# Mutating an antibody Fv against a Dehalobacter protein

The target was a putative Se/S carrier protein-like domain-containing protein from Dehalobacter, possibly just one domain of it.

Target sequence: MTSSENVALVFSSVHQTLEAEDLLNSGSWPFVLIPVPPSINQGCGLAIQIACSDQQGVEAYLEQYDILPLKAVRMD

Starting Fv, with heavy (HC) and light (LC) variable domains: VH: QVQLQESGGDLVKPGGSLRLSCAASGFPIGDKDMNWVRQAPGKGLEWLSSIQPGSGGTNYADSVKGRFTISRDNAKNSLYLQMNSLRAEDTAVYYCARELQRDNNYGTLIYWGQGTLVTVSS VL: QSALTQPPSASGSPGQSVTISCTGTSSDIGGYDYVSWYQQHPGKAPKLMIYEVSYRLSGVPDRFSGSKSGNTASLTVSGLQAEDEADYFCSSYAGDGRIVFGGGTKLTVL

Predicted structure:
Amino acid sequence: MTSSENVALVFSSVHQTLEAEDLLNSGSWPFVLIPVPPSINQGCGLAIQIACSDQQGVEAYLEQYDILPLKAVRMD
Amino acid sequence: QVQLQESGGDLVKPGGSLRLSCAASGFPIGDKDMNWVRQAPGKGLEWLSSIQPGSGGTNYADSVKGRFTISRDNAKNSLYLQMNSLRAEDTAVYYCARELQRDNNYGTLIYWGQGTLVTVSS
Amino acid sequence: QSALTQPPSASGSPGQSVTISCTGTSSDIGGYDYVSWYQQHPGKAPKLMIYEVSYRLSGVPDRFSGSKSGNTASLTVSGLQAEDEADYFCSSYAGDGRIVFGGGTKLTVL
């Protein structure tokens, strides 16, 4: 069930994606760096996969540092 | 948690002066564009002033230029608005607001304080 | 400073859609893609909903959407709910570190 319980956060640039990665590491949030899903034609080609249960917490954490995803895509 | 808390609102006579404070927590205030916005009772929002991160460049709305001065104290993590030559039309709730700080974004006020009321009346 | 022009009021029944316009000039809405929308309930501070014309802040329902064409930005609230009854303000970057706001629209849910 891991794929149906994951969400990909897509960012506007590689720089923002790598900043998000550094922040999530600093906050000890679990994540996986993945290629942007093929159905997504936005962003920089990289995305951050997290558990759906973590989405609100991760988004609120990143928001404090002005890191906002373009979109959050459920991984099915 | 990012939080902003204004204080210093009071009743003052026309021609008087007042200094508003905004205590910031959850971020270093010198790292973000900070803004003052006011709202007259029953009216809309009016942007008043901003101060840039780092060098501290300032901008003012024409309605307050020359009368109001924005400043900050990074050691106290606080923003200030010095208001001089107050007029009845300056009566409003005054908000401090933190701008979203990133490349290719301008003028997005992502965090707001609760506001402090300034009343200018004879 | 020119304020952005919004209708003073708008209304709809639960489940309907309402669009609020925000008209500026080529020096603000027409010249930049830095339009924001704020929701304000009585006695509360404004809350950011939409930024950069069309992006929702995390936690904002997807029934809120933003767009612009020329000098006019629009906020559409679909599937109206009672809690959507509030004042809505647009803003735009206006160059030189300046921000301009609309006069606000009172949205009533009938």
């Amino acid at each position: 069930m891991t794929s149906s319980e994951n969400v990909a956060l897509v960012f506007s640039s590689v720089h923002q994606t790598l900043e998000a990665e550094d922040l999530l590491n600093s906050g000890s949030w679990p994540f996986v760096l993945i290629p942007v899903p093929p159905s997504i034609n936005q962003g920089c080609g990289l995305a951050i996969q997290i558990a759906c249960s973590d989405q609100q917490g991760v988004e609120a954490y990143l928001e404090q540092y002005d890191i906002l995803p373009l979109k959050a895509v459920r991984m099915d | 948690q990012v939080q902003l808390q204004e204080s210093g609102g009071d009743l003052v006579k026309p021609g008087g002066s007042l200094r508003l404070s905004c205590a910031a927590s959850g971020f270093p205030i010198g790292d973000k564009d900070m803004n003052w916005v006011r709202q007259a009772p029953g009216k809309g929002l009016e942007w008043l002033s901003s101060i840039q991160p780092g060098s501290g460049g300032t901008n003012y709305a024409d309605s307050v230029k020359g009368r109001f001065t924005i400043s900050r104290d990074n050691a106290k993590n606080s923003l200030y608005l010095q208001m001089n030559s107050l007029r009845a039309e300056d009566t409003a709730v005054y908000y401090c607001a933190r701008e979203l700080q990133r490349d290719n974004n301008y003028g997005t006020l992502i965090y707001w304080g609760q506001g402090t009321l300034v009343t200018v009346s004879s | 400073q020119s304020a952005l022009t919004q209708p003073p009021s708008a209304s709809g029944s639960p489940g309907q859609s309402v669009t609020i316009s925000c008209t500026g000039t080529s020096s603000d809405i027409g010249g930049y893609d830095y339009v924001s929308w704020y929701q304000q309930h009585p006695g509360k501070a404004p809350k950011l909903m939409i930024y950069e014309v069309s992006y929702r802040l995390s936690g904002v329902p997807d029934r809120f959407s933003g767009s612009k064409s020329g000098n006019t930005a629009s906020l559409t609230v679909s599937g109206l709910q009672a809690e959507d009854e509030a004042d809505y303000f647009c803003s735009s970057y206006a160059g030189d570190g300046r921000i301009v706001f609309g006069g606000g629209t009172k949205l009533t849910v009938l």

The target's site comprised helical residues Q16, E59, E63 and Q64, loop residues D66, L68 and P69, and strand residue L70. Numbering is sequential along each chain, and binder residues carry HC or LC. Each candidate was compared with the parent, the best design up to that point. All structures and binding effects came from calculation, not experiment.

## Candidate 1

HC mutations R to Y at position 98, R to V at 102 and Y to R at 111, with LC S to H at 58, sharply decreased predicted binding. In the parent, HC R98 formed a salt bridge with target D66 and hydrogen-bonded to the Q64 backbone. HC Y111 hydrogen-bonded to target E63, LC S58 rested against E59, and HC R102 grazed Q16, D66 and L68. The candidate could not be placed reliably, so its contacts were unknown.

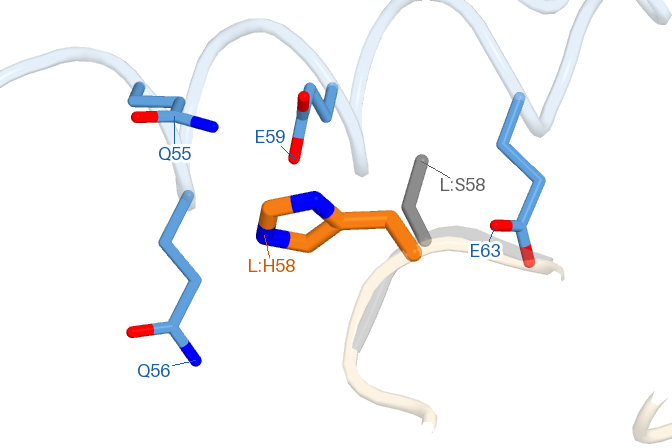
LC S to H at 58 near target E59 and E63, overlaid on the parent's pose, with the old side chain gray, the new orange and target residues blue. The close-ups each come from a single predicted structure, whose polar contacts are dashed; only those that persist from model to model count as bonds in the text.

## Candidate 2

With HC I to H at position 110 and Y to N at 111, plus LC Y to V at 51 and S to Y at 58, the modelled complex was much less tight than the parent's. Both HC residues had contacted target E63, while LC Y51 lay against L68 and LC S58 against E59. No dependable pose emerged, though shrinking two tyrosines may have removed useful contact surface.

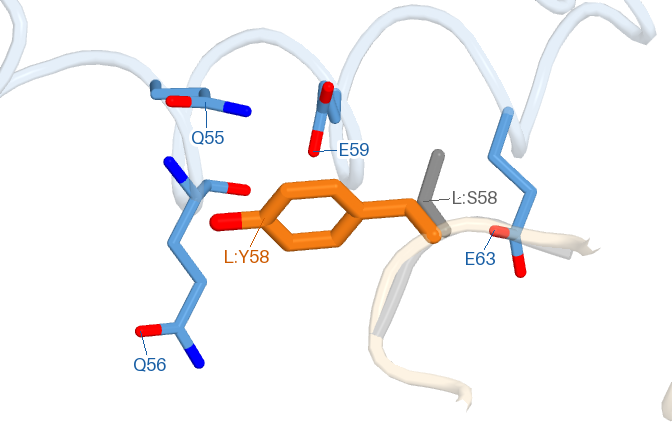
LC S to Y at 58 near target E59 and E63, overlaid on the parent's pose.

## Candidate 3

Introducing HC R to Q at position 102 and Y to E at 111 produced a large predicted loss. The binding geometry became uncertain. Glutamate replaced a hydrogen-bond donor beside target E63, so repulsion was plausible, and losing the peripheral arginine also removed positive charge near an acidic site.

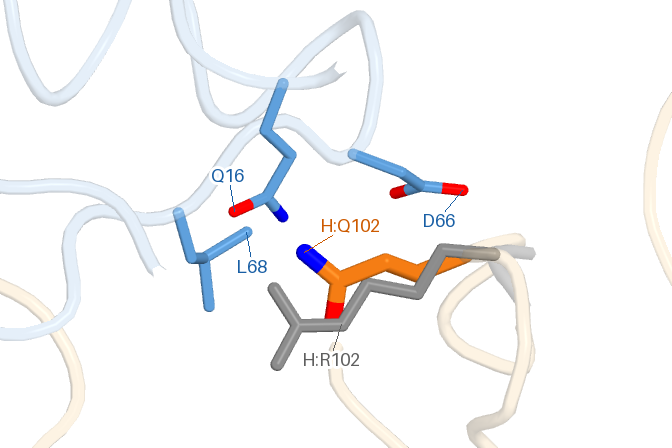
HC R to Q at 102 with target Q16, D66 and L68.

## Candidate 4

Predicted binding after HC R to T at position 98 and LC L to V at 57 was far worse than the parent's. Short, neutral threonine could not reproduce the salt bridge to target D66, and valine had less reach than the leucine that had touched E63 and L68. Without a trustworthy pose, either explanation remained an inference.

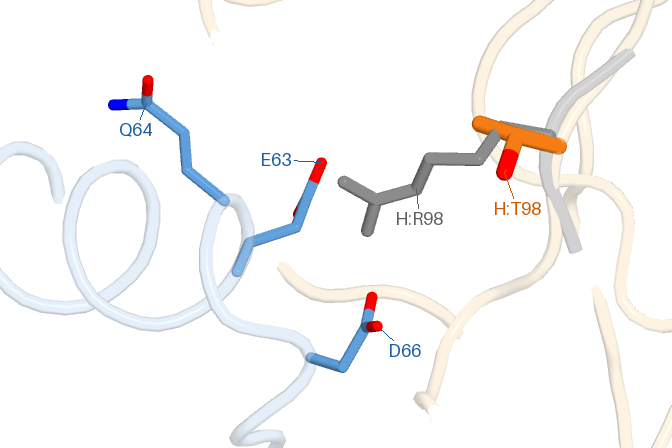
HC R to T at 98 near target Q64 and D66, overlaid on the parent's pose.

## Candidate 5

The computed effect of HC K to F at position 32 was strongly unfavorable. This lysine in the first HC binding loop had formed a salt bridge with target D66, which phenylalanine cannot do. Although no reliable pose resulted, the mutation stood alone, suggesting that this charge pair mattered.

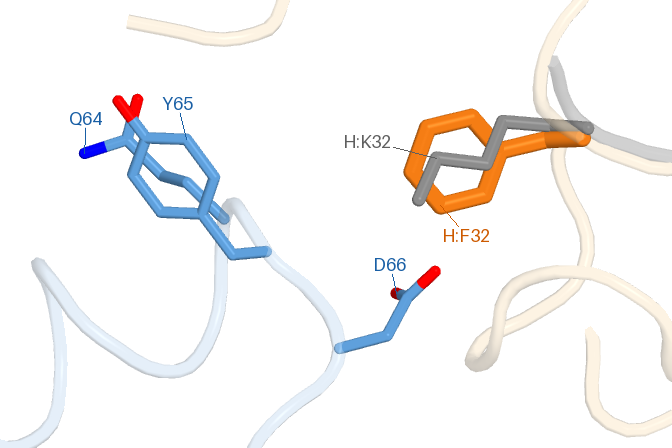
HC K to F at 32 near target Y65 and D66, overlaid on the parent's pose.

## Candidate 6

All told, HC R to H at position 98 with Y to L at 111 was predicted to bind much more weakly. Histidine is shorter than arginine and mostly neutral, probably making it a poorer partner for target D66, while leucine removed the ring beside E63. The new contacts could not be established.

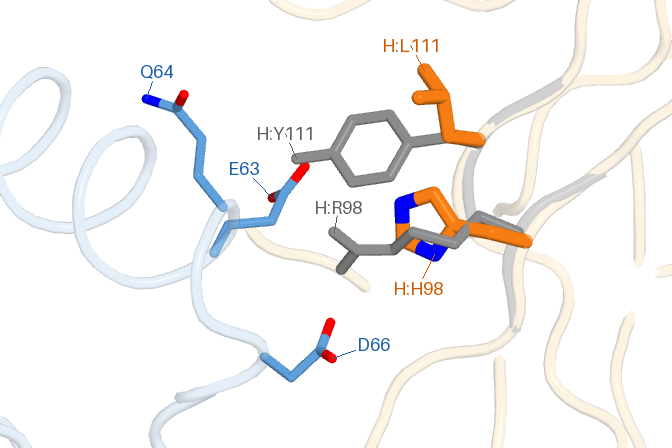
HC R to H at 98 and Y to L at 111 near target E63 and D66, overlaid on the parent's pose.

## Candidate 7

HC R to W at position 102 with LC L to K at 57 decreased predicted binding. Bulky tryptophan replaced an arginine at the interface's edge, and lysine replaced the leucine against target E63 and L68. Lysine might have paired with E63, but the pose was too uncertain to show this or explain the loss.

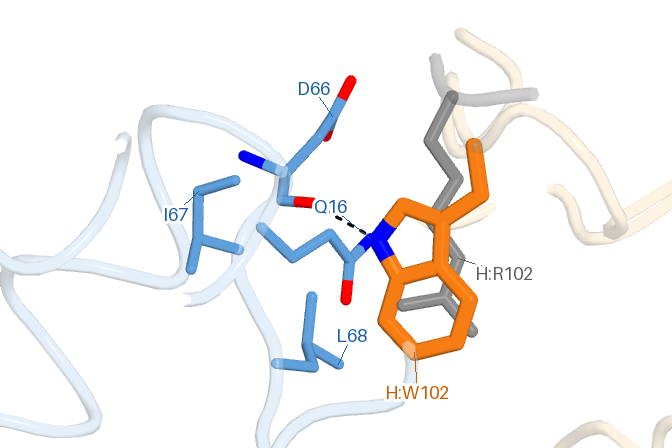
HC R to W at 102 with target Q16, D66 and L68.

## Candidate 8

With HC R to Q at position 98 and Y to N at 111, plus LC Y to N at 55 and S to A at 58, the modelled complex was far less tight. The old side chains had contacted target D66, E63, L70 and E59, respectively. No convincing pose remained. Glutamine can donate hydrogen bonds but lacks arginine's charge, one possible cause among several.

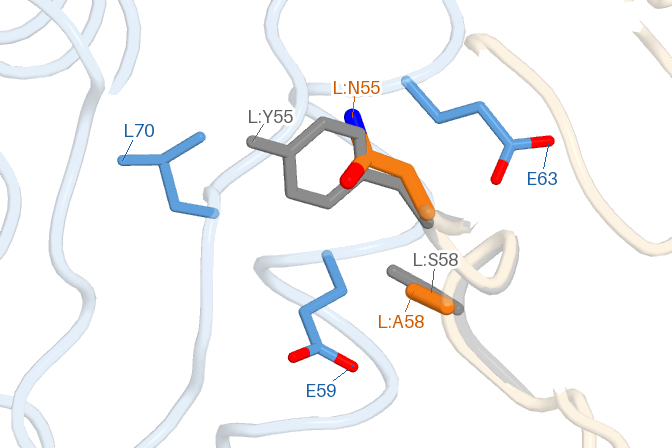
LC S to A at 58 and Y to N at 55 near target E59 and L70, overlaid on the parent's pose.

## Candidate 9

Introducing HC G to S at position 30, G to A at 57 and I to K at 110, with LC Y to L at 55, produced a large predicted loss. Neither glycine had steadily touched the target, whereas HC I110 lay against E63 and LC Y55 against L70. Despite a new positive charge near E63, the candidate found no reliable pose, and the cause was unresolved.

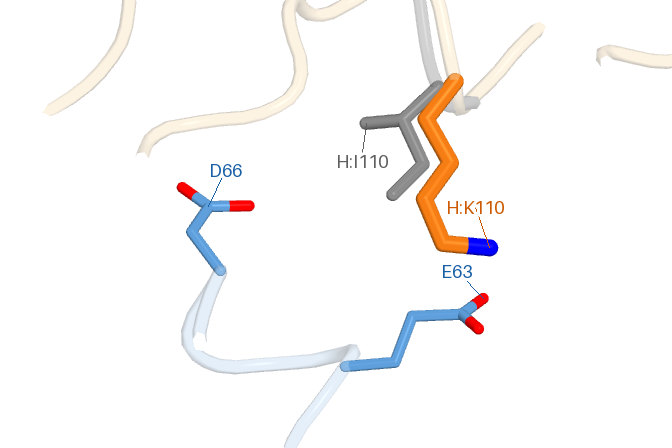
HC I to K at 110 near target E63 and D66, overlaid on the parent's pose.

## Candidate 10

Predicted binding after HC E to L at position 99 and I to V at 110 was far worse. HC E99 had only brushed target D66, and valine trimmed one carbon from the side chain against E63. These modest contacts did not explain the loss, and the new pose was uncertain. The starting design remained the parent.

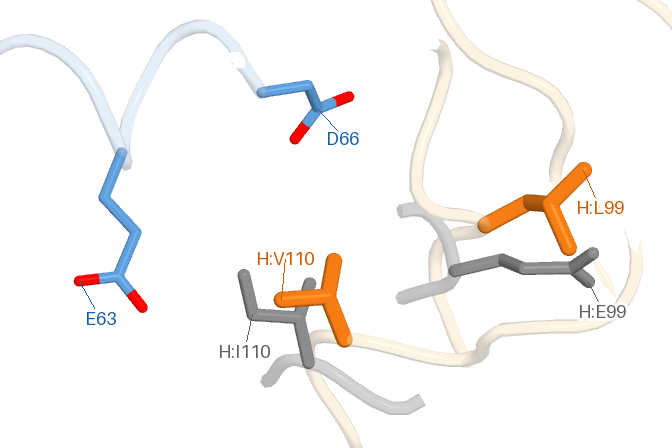
HC I to V at 110 and E to L at 99 with target E63 and D66.

## Candidate 11

The computed effect of LC L to R at position 57 was favorable. Leucine, in the second LC binding loop, had lain against target E63 and L68. Arginine gave up L68 but stayed against E63 and added a salt bridge to it, the likely source of the gain. HC I110 took over contact with L68 from HC L100, and HC Y111 gained packing against E63. This candidate became the parent.

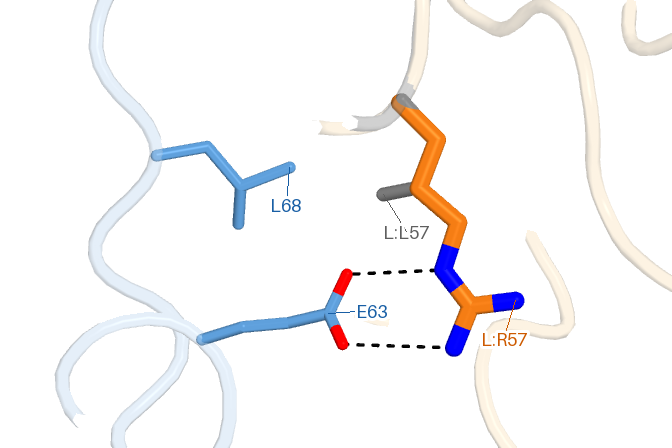
LC L to R at 57 with target E63 and L68.

## Candidate 12

Overall, HC Y to F at position 111 with LC Y to L at 55 was predicted to bind more strongly. HC Y111 had hydrogen-bonded to target E63 and the Q64 backbone. Phenylalanine lost those bonds but pressed against both residues, suggesting that the ring mattered more than the hydroxyl. LC L55 only skimmed target L70, where tyrosine had made firmer contact. Neither mutation could be credited separately, and both were carried forward.

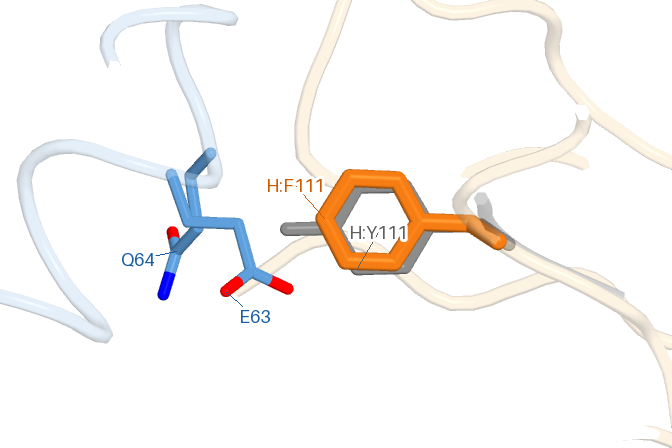
HC Y to F at 111 with target E63 and Q64.

## Candidate 13

HC F to K at position 111 decreased predicted binding. The ring's contacts with target E63 and Q64 disappeared, lysine made no lasting replacement, and HC R98 lost its hydrogen bond to the Q64 backbone. Even beside a glutamate, ring packing apparently served better than a flexible positive charge. Phenylalanine stayed.

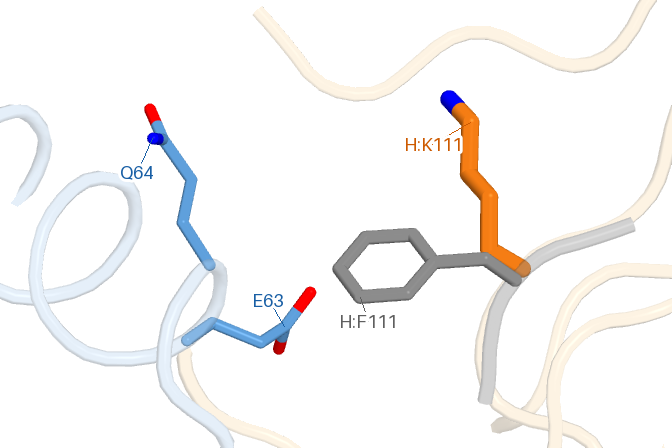
HC F to K at 111 with target E63 and Q64.

## Candidate 14

With HC G to D at position 57, R to K at 102, Y to E at 106 and I to L at 110, the modelled complex was tighter than the parent's. HC positions 57 and 106 made no sustained target contact before or after. HC K102 grazed only target Q16, and HC L110 kept E63 but lost L68. These contacts did not explain the gain. All four mutations entered the new parent.

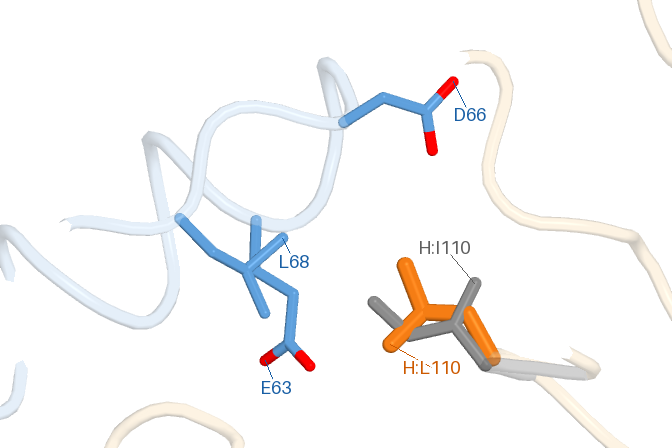
HC I to L at 110 with target E63, D66 and L68.

## Candidate 15

Introducing HC R to Y at position 98 and Q to T at 101 produced a large predicted loss. Tyrosine touched and hydrogen-bonded to target D66, but the salt bridge and the bond to the Q64 backbone were gone. HC T101 lost the backbone hydrogen bond that glutamine had made to D66, and HC F111 lost contact with Q64. A neutral hydrogen bond probably could not replace this network, and neither mutation was kept.

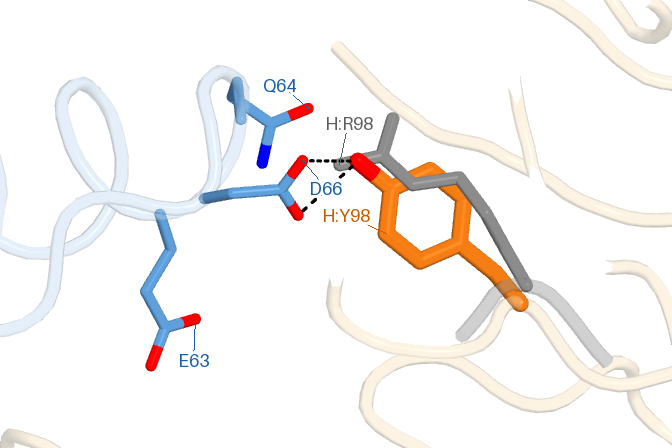
HC R to Y at 98 with target E63, Q64 and D66.

## What this target wants from a binder

Candidate 14 was the best design, with a confidently modelled interface and far better predicted binding than the start. It carried HC D57, K102, E106, L110 and F111, and LC L55 and R57.

Final sequence: VH: QVQLQESGGDLVKPGGSLRLSCAASGFPIGDKDMNWVRQAPGKGLEWLSSIQPGSGDTNYADSVKGRFTISRDNAKNSLYLQMNSLRAEDTAVYYCARELQKDNNEGTLLFWGQGTLVTVSS VL: QSALTQPPSASGSPGQSVTISCTGTSSDIGGYDYVSWYQQHPGKAPKLMIYEVSLRRSGVPDRFSGSKSGNTASLTVSGLQAEDEADYFCSSYAGDGRIVFGGGTKLTVL

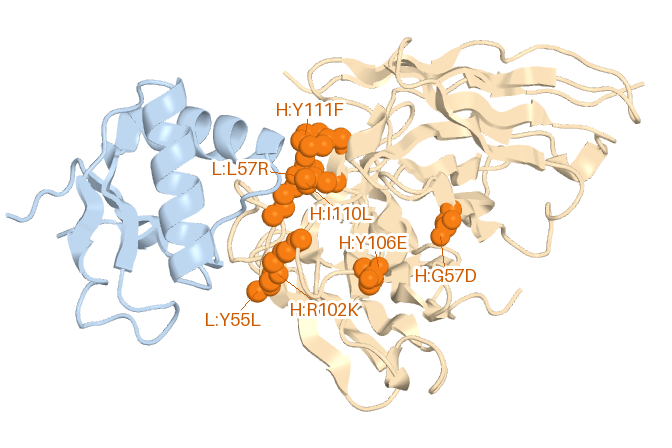
The final complex, with the target pale blue, the binder pale orange and side chains that differ from the start as orange spheres.

The predictions favored well-placed positive charges against two target acids: HC K32 and R98 at D66, and LC R57 at E63. Every candidate that replaced HC R98 fared far worse, although always with other mutations present.

Around these salt bridges, the models favored an aromatic ring at HC 111 against target E63 and Q64, and an aliphatic side chain at HC 110 against E63, with leucine the final choice. Target D66 also met HC L100 and the backbone of HC Q101, while Q64 met HC V2 and the backbone of HC Q1. In the final model, LC Y51 and L55 covered target L68 and L70, and LC S58 touched E59. None of these supporting positions was tested alone.

The predictions argued against removing the charges around target D66, replacing the ring at HC 111 with a nonaromatic side chain, or assuming that any positive charge near E63 would help.